The surface this nanobody covered was part helix and part loop. It mixed exposed aromatic rings and a leucine with small polar side chains and charges of both signs, and it belonged to a DUF488 domain-containing protein from Candidatus Bipolaricaulota.

The target sequence: MALRQTYLSMKSKLPPGAETVLVMRGRGNDDLAPAEELFHEFSELKGEFVPGCGYPSAIHYAWEKSDYERRFRSQIRANPRALARLKELADRATTRDIFLICYEGEDKPCHRHLLLEIAQEEFGAIVDPRPFRPAGDPNSP

The starting nanobody: EVQLVESGGGLVQAGGSLRLSCVASGIIIRDHVMAWYRQPPGNERDWVATIEGDELDYADSVKGRFTVSRDNAKNTLYLQMNSLEPEDTATYYCWDYQKDIWGQGTLVTVSS

Backbone model:
């Protein structure tokens, strides 16, 4: 049993009764979503991406250029409500799998991975960051 | 240039129906995560529904009453709203996740 992660288009393939927590803005867990200023800057930077610039995608470019990882980690650690929510999830994840869900697939950076790391670092959470693989899918990464 | 243009809002009595449209240009909506949000007067913007491929998801407050769909040939996202209630009164916005682009909104007013 662990705190886990996946993305929205995989949600329907999760085991019946799997607990899911949507961590994108406006879906009930905004304290765990990127602040609006960070998300806006990230989105503008995606529009500045030019193929061939040394990054594999607009998302990778925007992630690096916005300093997203440092800023998001700082946001979470400075917000007592975010930390309390992560601790509550970490504690419940000892007895069930709980999936943090955002939009980005496994080949792109996403804040859901940072949340797993923060929960582990701050609260000793048991985490499983590996991609969820539906039973019987031999081509799943 | 990516643009999203909502239409179909208006005044409707409680129990009534409306269909909202969002015409997209500059993107092919079939390949995008698209959503509807609404902003009640004097309140923050609330999520209503999301469509990604064949996956549909709805806020609890609208499940069974609202349906999100798209017409790929017209590059248009729809929100069918049935059994409307006064608390559904809001400006409704279409949103594209990949580009983080919003439409200008269309006002829905549900009278008792």
């Amino acid at each position: 049993m662990a705190l886990r992660q996946t993305y929205l288009s995989m949600k329907s393939k999760l085991p019946p009764g799997a607990e899911t927590v949507l961590v994108m803005r406006g879906r009930g867990n905004d304290d765990l979503a990127p602040a609006e200023e960070l998300f806006h800057e990230f989105s503008e930077l995606k529009g500045e991406f030019v193929p061939g610039c040394g990054y594999p995608s607009a998302i990778h470019y925007a992630w690096e250029k916005s300093d997203y990882e440092r800023r998001f980690r700082s946001q979470i650690r400075a917000n007592p409500r975010a930390l309390a929510r992560l601790k509550e999830l970490a504690d419940r994840a000892t007895t069930r799998d709980i999936f943090l869900i955002c939009y980005e697939g496994e080949d792109k950076p996403c804040h859901r991975h940072l949340l797993l790391e923060i929960a582990q670092e701050e609260f000793g959470a048991i985490v499983d960051p590996r991609p969820f693989r539906p039973a019987g899918d031999p081509n799943s990464p | 240039e990516v643009q999203l243009v909502e239409s179909g809002g208006g005044l409707v009595q409680a129990g009534g129906s409306l269909r909202l449209s969002c015409v997209a240009s500059g993107i092919i909506i079939r390949d995008h995560v698209m959503a509807w949000y609404r902003q009640p007067p004097g309140n923050e913007r609330d999520w209503v529904a999301t469509i990604e491929g064949d996956e549909l998801d709805y806020a609890d407050s609208v499940k069974g009453r609202f349906t999100v769909s798209r017409d790929n040939a017209k590059n248009t996202l729809y929100l069918q709203m049935n059994s409307l209630e006064p608390e559904d009164t809001a400006t409704y916005y279409c949103w594209d996740y990949q580009k983080d682009i919003w439409g200008q909104g269309t006002l829905v007013t549900v009278s008792s």

On the target, helices supplied L8, S9, F39, H40, S43 and K46, while loops supplied R25, G26, R27, Y103 and E104. Residues are numbered sequentially along each chain, not by an antibody scheme. Every structure here was computed, and every change in binding was a prediction model's judgment of the interface, with nothing measured. In each round, a script made substitutions in the best design so far, the parent, and the variant was compared with it.

## Round 1: Y97R

We began in the binder's CDR3, where Y97 lay against the target's Y103 and hydrogen-bonded to its E104. Arginine here made the nanobody much less likely to bind, by the model. No reliable pose emerged. Arginine could in principle pair with a glutamate, but a flexible, charged chain was probably a poor stand-in for a flat ring.

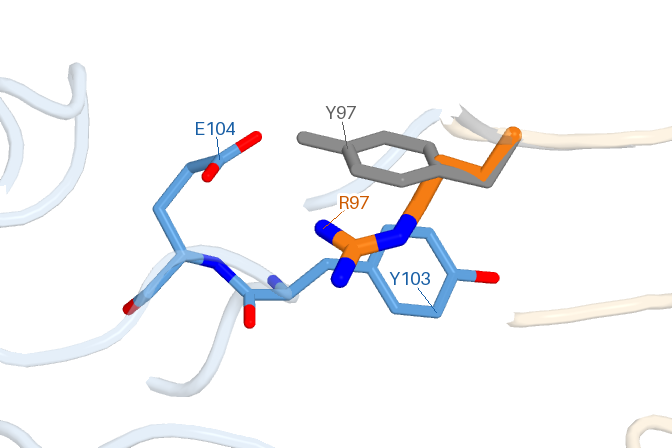
Y97R laid onto the parent's pose near Y103 and E104, with the old side chain gray, the new one orange and target residues blue. These views use one predicted model apiece and draw its polar contacts as dashes; the discussion ignores those that don't recur across predictions.

## Round 2: T50Q+E52I

In CDR2, T50 grazed the target's L8, R27 and Y103, and E52 brushed L8 and S9. The model rated the double substitution less likely to bind. It could not place the variant with confidence, and with a longer side chain and a lost charge arriving together, neither could be singled out.

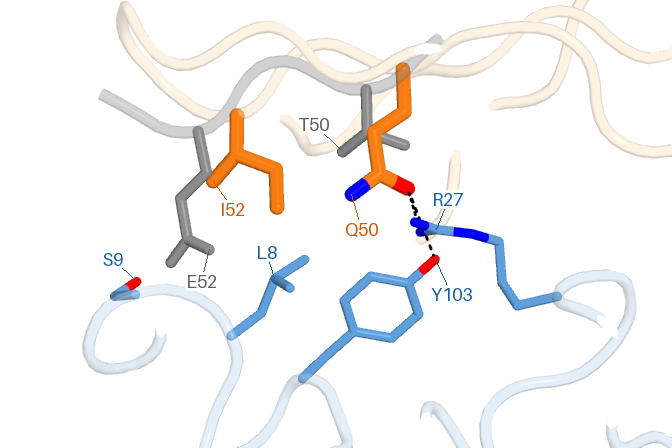
T50Q+E52I beside the target's L8, S9, R27 and Y103.

## Round 3: Y97F+D100E

This pair removed the hydroxyl from Y97, the partner of the target's E104, and lengthened CDR3's D100, which rested on the target's F39. Binding became far less likely in the prediction. The pose was uncertain, and either the missing hydrogen bond or the longer acid could have been responsible.

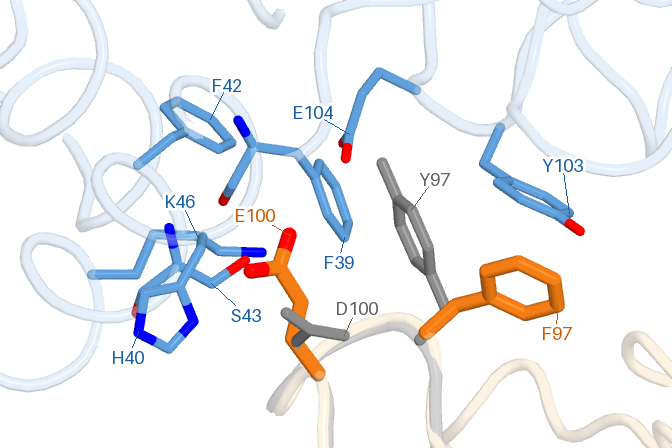
Y97F+D100E overlaid on the parent's pose, with target residues including F39, H40, Y103 and E104.

## Round 4: D57E

The binder's D57, in CDR2, formed a salt bridge with the target's R27. With glutamate instead, the design was less likely to bind, by the model, and had no dependable pose. The charge was the same, so the extra methylene may have carried the carboxylate past its best position.

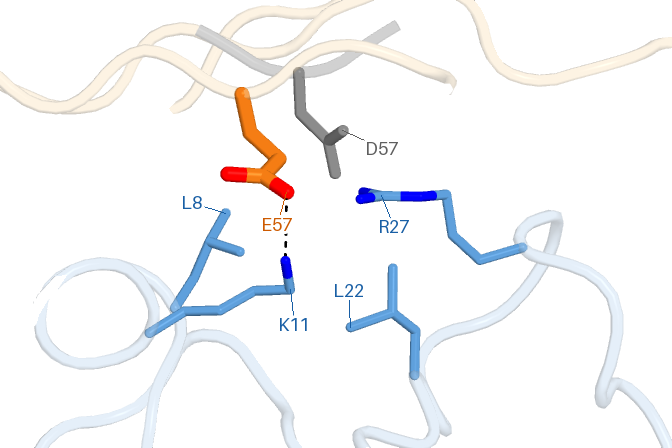
D57E with the target's L8, K11, L22 and R27.

## Round 5: T50S+D57A

Next, two CDR2 side chains shrank: T50, in light contact with the target's L8, R27 and Y103, and D57, the partner of R27. The predicted chance of binding fell sharply, and no convincing complex formed. Alanine cannot make a salt bridge, which offered a plausible reason, though T50S may have contributed.

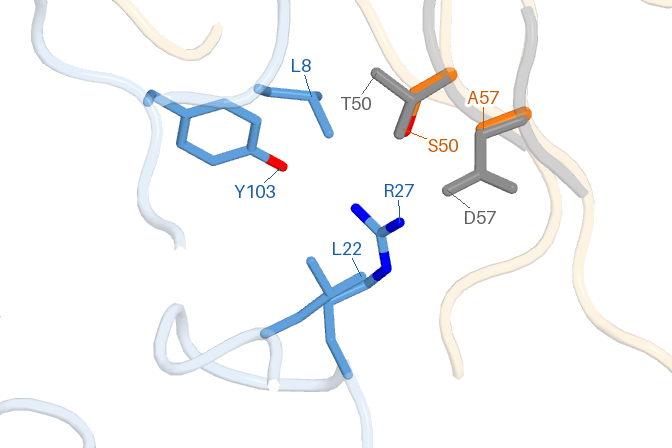
T50S+D57A placed on the parent's pose among the target's L8, L22, R27 and Y103.

## Round 6: E55T+K99S

The binder's E55, in CDR2, sat against the target's S9 and hydrogen-bonded to S12, while K99 in CDR3 had no consistent partner. This variant was more likely to bind, by the model, and became the parent.

T55 only skimmed the target's L8 and S9, and S99 just reached S43. Such light contacts did not explain the gain. Two long, charged side chains had given way to short, neutral ones that may have been easier to accommodate, but the credit belonged to the pair.

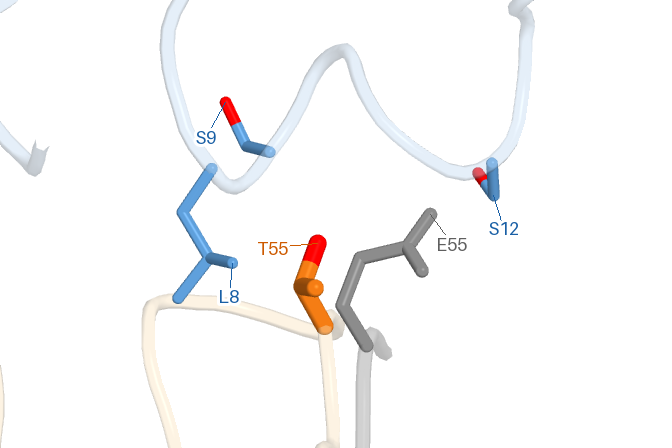
E55T beside the target's L8, S9 and S12.

## Round 7: Y97F

In the new parent, Y97 touched the target's F39, Y103 and E104 and kept its hydrogen bond to E104. Phenylalanine, now tried alone, left the design far less likely to bind in the model's view. There was no trustworthy pose. Since only the hydroxyl had gone, its bond to E104 appeared to be a key part of what tyrosine offered.

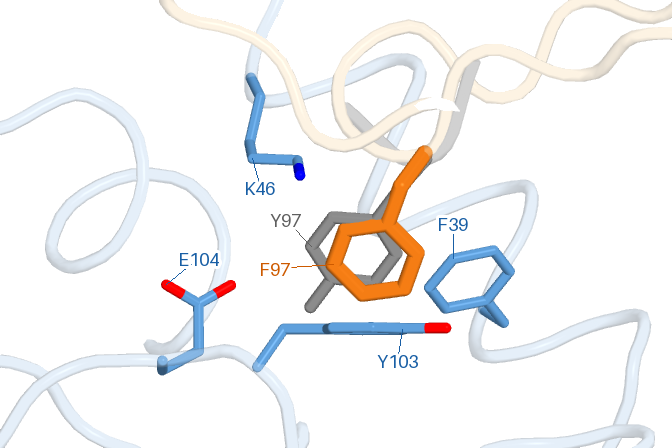
Y97F superimposed on the parent's pose near the target's F39, K46, Y103 and E104.

## Round 8: E52I

The binder's E52 made glancing contact with the target's L8, S9 and Y103. The model judged the isoleucine variant more likely to bind, and it was carried forward.

I52 touched the same residues just as lightly. Perhaps a nonpolar side chain simply suited the neighborhood of a leucine and an aromatic ring better than a charge did. That cast suspicion on T50Q in round 2, although the parent had changed since then.

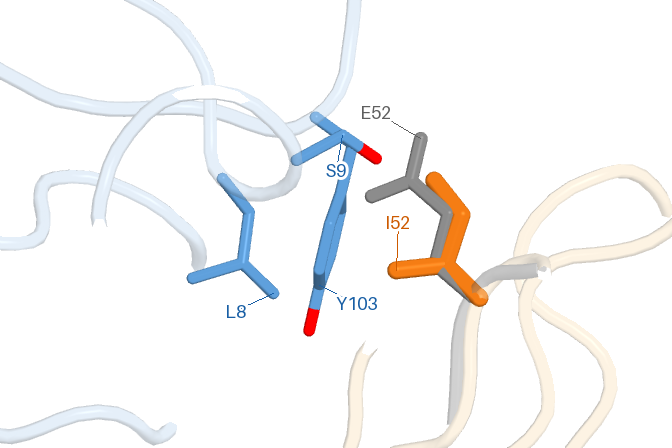
E52I next to the target's L8, S9 and Y103.

## Round 9: Y97W

Here a larger ring replaced Y97, which lay on the target's F39 and Y103 and bonded to E104. By the model, the result was much less likely to bind.

W97 kept those contacts, including a hydrogen bond to E104, and also reached F42. But the pose shifted, and the binder lost both Q98's backbone hydrogen bond to the target's K46 and D100's hydrogen bond to H40. The bulkier ring seemed to satisfy its own partners at its neighbors' expense.

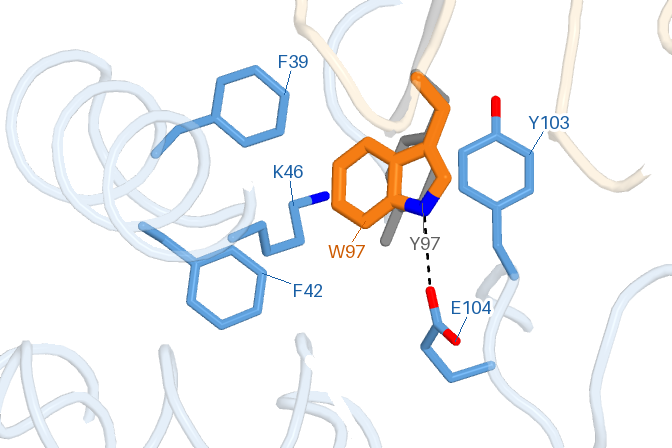
Y97W among the target's F39, F42, K46, Y103 and E104.

## Round 10: I52T

Back in CDR2, I52 lightly touched the target's L8, S9 and Y103. Threonine lowered the modelled likelihood of binding. T52 actually settled against L8, so closer contact was not enough. The likelier issue was a polar hydroxyl in a spot that preferred hydrocarbon.

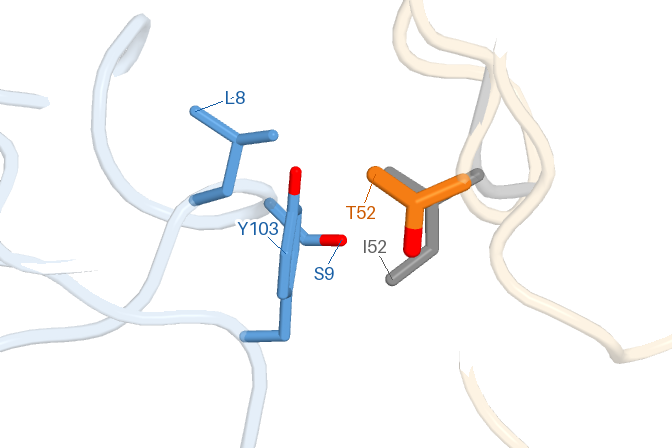
I52T with the target's L8, S9 and Y103.

## Round 11: T55I+D100E

The binder's T55 skimmed the target's L8 and S9, while D100 rested on F39 and hydrogen-bonded to H40. Together, these substitutions made binding far less likely, by the model, and left the pose unresolved. Isoleucine removed a hydroxyl and glutamate moved a carboxylate outward. As in round 3, D100E had company, so its own effect remained unknown.

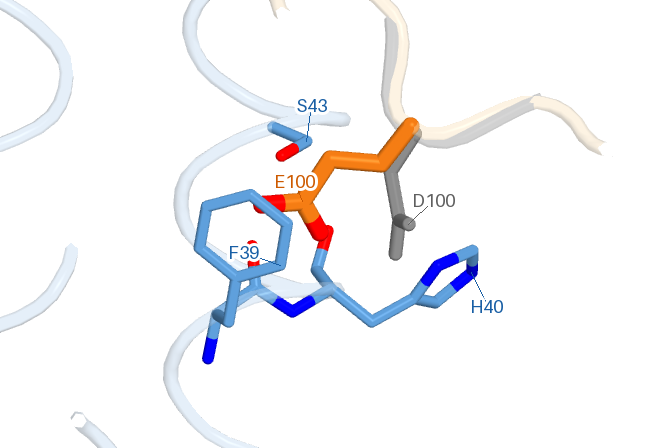
D100E laid onto the parent's pose near the target's F39, H40 and S43.

## Round 12: V33T

In CDR1, V33 pressed against the target's Y103. Threonine, nearly the same shape but with a hydroxyl, was predicted to make the nanobody more likely to bind, and this variant took over as parent.

T33 kept the contact with Y103, and over in CDR2, T55 gained a hydrogen bond to the target's S9. The benefit may therefore have been indirect, a small adjustment in how the loops were seated.

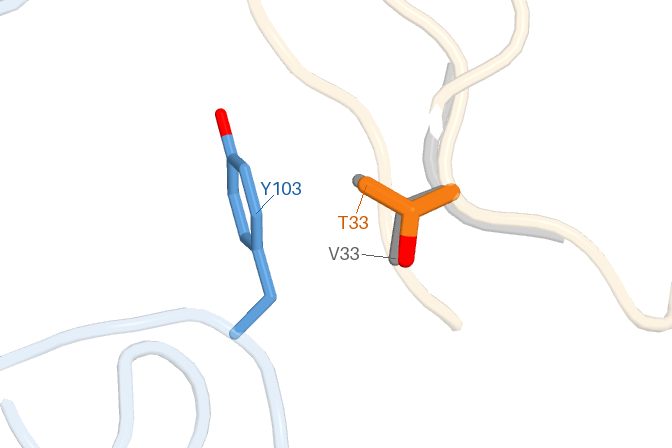
V33T against the target's Y103.

## Round 13: Y97R

Arginine was tried again on this parent, whose Y97 contacted the target's F39, Y103 and E104, with a hydrogen bond to the last. The model found the variant much less likely to bind and gave it no reliable pose. The substitutions gathered since round 1 had apparently not eased the need for tyrosine's ring and hydroxyl.

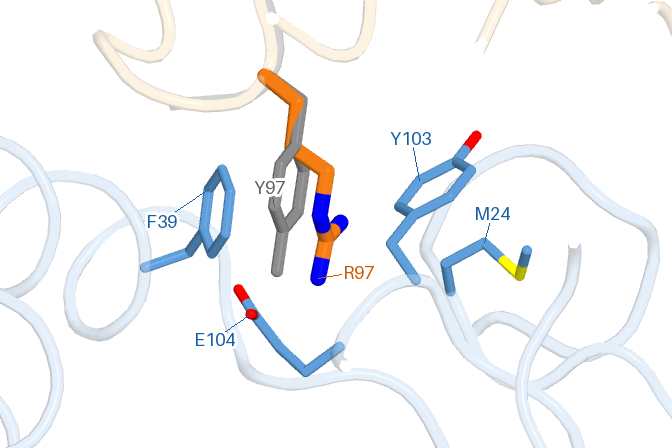
Y97R overlaid on the parent's pose with the target's M24, F39, Y103 and E104.

## Round 14: D100T

This time D100, with its contact on the target's F39 and its hydrogen bond to H40, was changed alone. The computed prospect of binding dropped steeply, and the model could not settle on a pose. Threonine is neutral and branched, and probably could not meet the histidine as aspartate's carboxylate had.

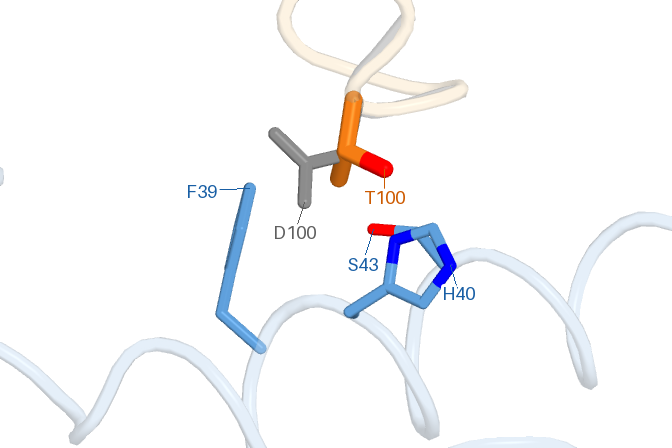
D100T placed on the parent's pose beside the target's F39, H40 and S43.

## Round 15: I52S

Serine replaced the binder's I52, which still brushed the target's L8, S9 and Y103. The variant was less likely to bind, by the model.

S52 made a backbone hydrogen bond with S9, but T55 lost both its hydrogen bond and its packing with that same residue. One bond had in effect been traded for another, and, as with threonine, giving up isoleucine's nonpolar bulk may have been the real cost.

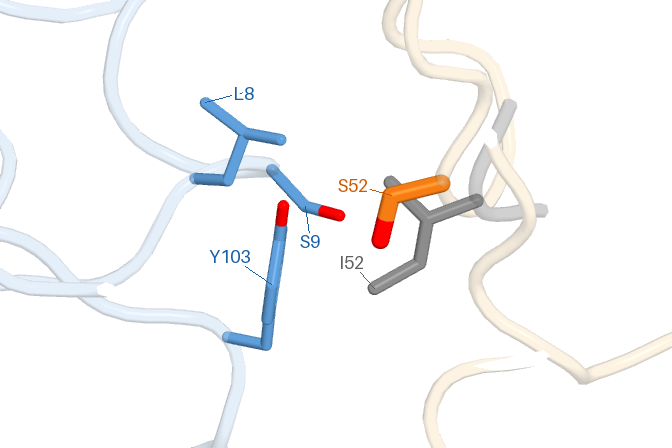
I52S near the target's L8, S9 and Y103.

## Round 16: D57Q

The binder's D57 now leaned on the target's L8 as well as pairing with R27. With glutamine there, the model considered binding far less likely, and no credible pose appeared. Glutamine has roughly glutamate's length without its charge. Taken with round 4, this suggested that both the charge and the short reach of aspartate mattered.

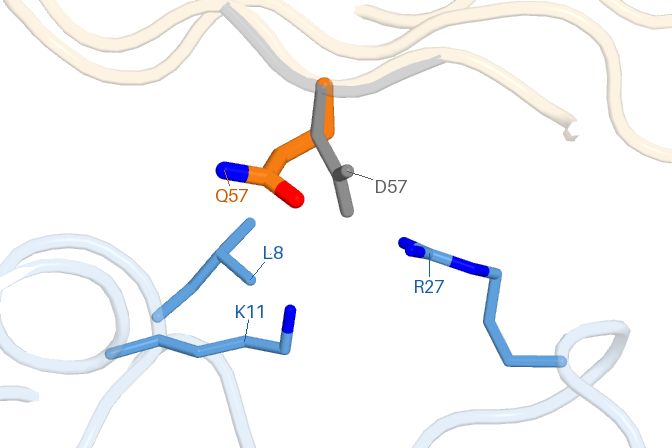
D57Q superimposed on the parent's pose by the target's L8, K11 and R27.

## Round 17: Q98P

In CDR3, Q98 was linked to the target's K46 by a backbone hydrogen bond. Proline made the design much less likely to bind, according to the model.

That bond survived, and the binder's I52 even gained packing on the target's L8. However, T50 lost its packing on Y103, and T55 its hydrogen bond to S9. Proline restricts the backbone, and a constrained CDR3 may have disturbed the fit as far away as CDR2.

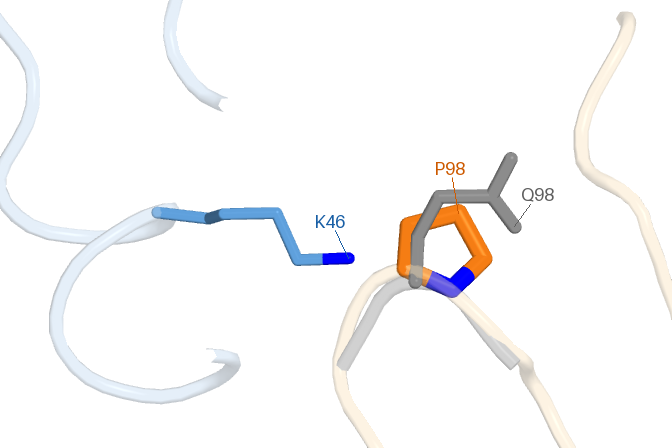
Q98P beside the target's K46.

## Round 18: T33W

The binder's T33, lying against the target's Y103, was exchanged for tryptophan. By the model, this variant was far less likely to bind, and its pose could not be pinned down. Valine and threonine had both fitted here, so the double ring was probably too large for the space.

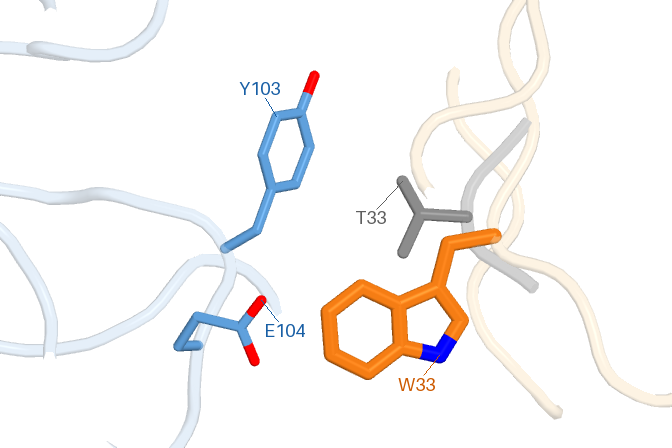
T33W with the target's Y103 and E104.

## The design and its target

The best design overall came from round 12 and carried V33T+E52I+E55T+K99S. It was far more likely to bind than the starting nanobody, by the model, though the predicted interface was only moderately confident.

Its sequence: EVQLVESGGGLVQAGGSLRLSCVASGIIIRDHTMAWYRQPPGNERDWVATIIGDTLDYADSVKGRFTVSRDNAKNTLYLQMNSLEPEDTATYYCWDYQSDIWGQGTLVTVSS

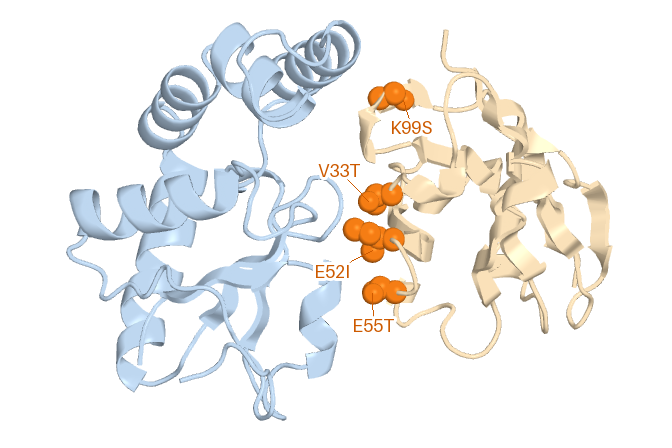
The whole final complex, with the target pale blue, the binder pale orange and the side chains that differ from the start as orange spheres.

So what did this target want? The predictions favored a binder with tyrosine at 97, its ring against the target's F39 and Y103 and its hydroxyl bonded to E104. They favored aspartate at 57 for the target's R27, and aspartate at 100 for F39 and H40. The binder's Q98 reached K46 through the backbone, while W47 lay on R27, T50 on Y103, and W95 on F39 and Y103, though these last positions were never changed alone.

Around that core, the model preferred a small, branched threonine at 33 and a nonpolar isoleucine at 52. It also preferred short, neutral side chains at 55 and 99, introduced only as a pair, with T55 ultimately bonding to the target's S9.

The changes to avoid, on these predictions, were great bulk at 33, polar side chains at 52, proline at 98, and loss of the acid at 57 or 100. Even close relatives, glutamate at 57 and phenylalanine or tryptophan at 97, were expected to weaken binding.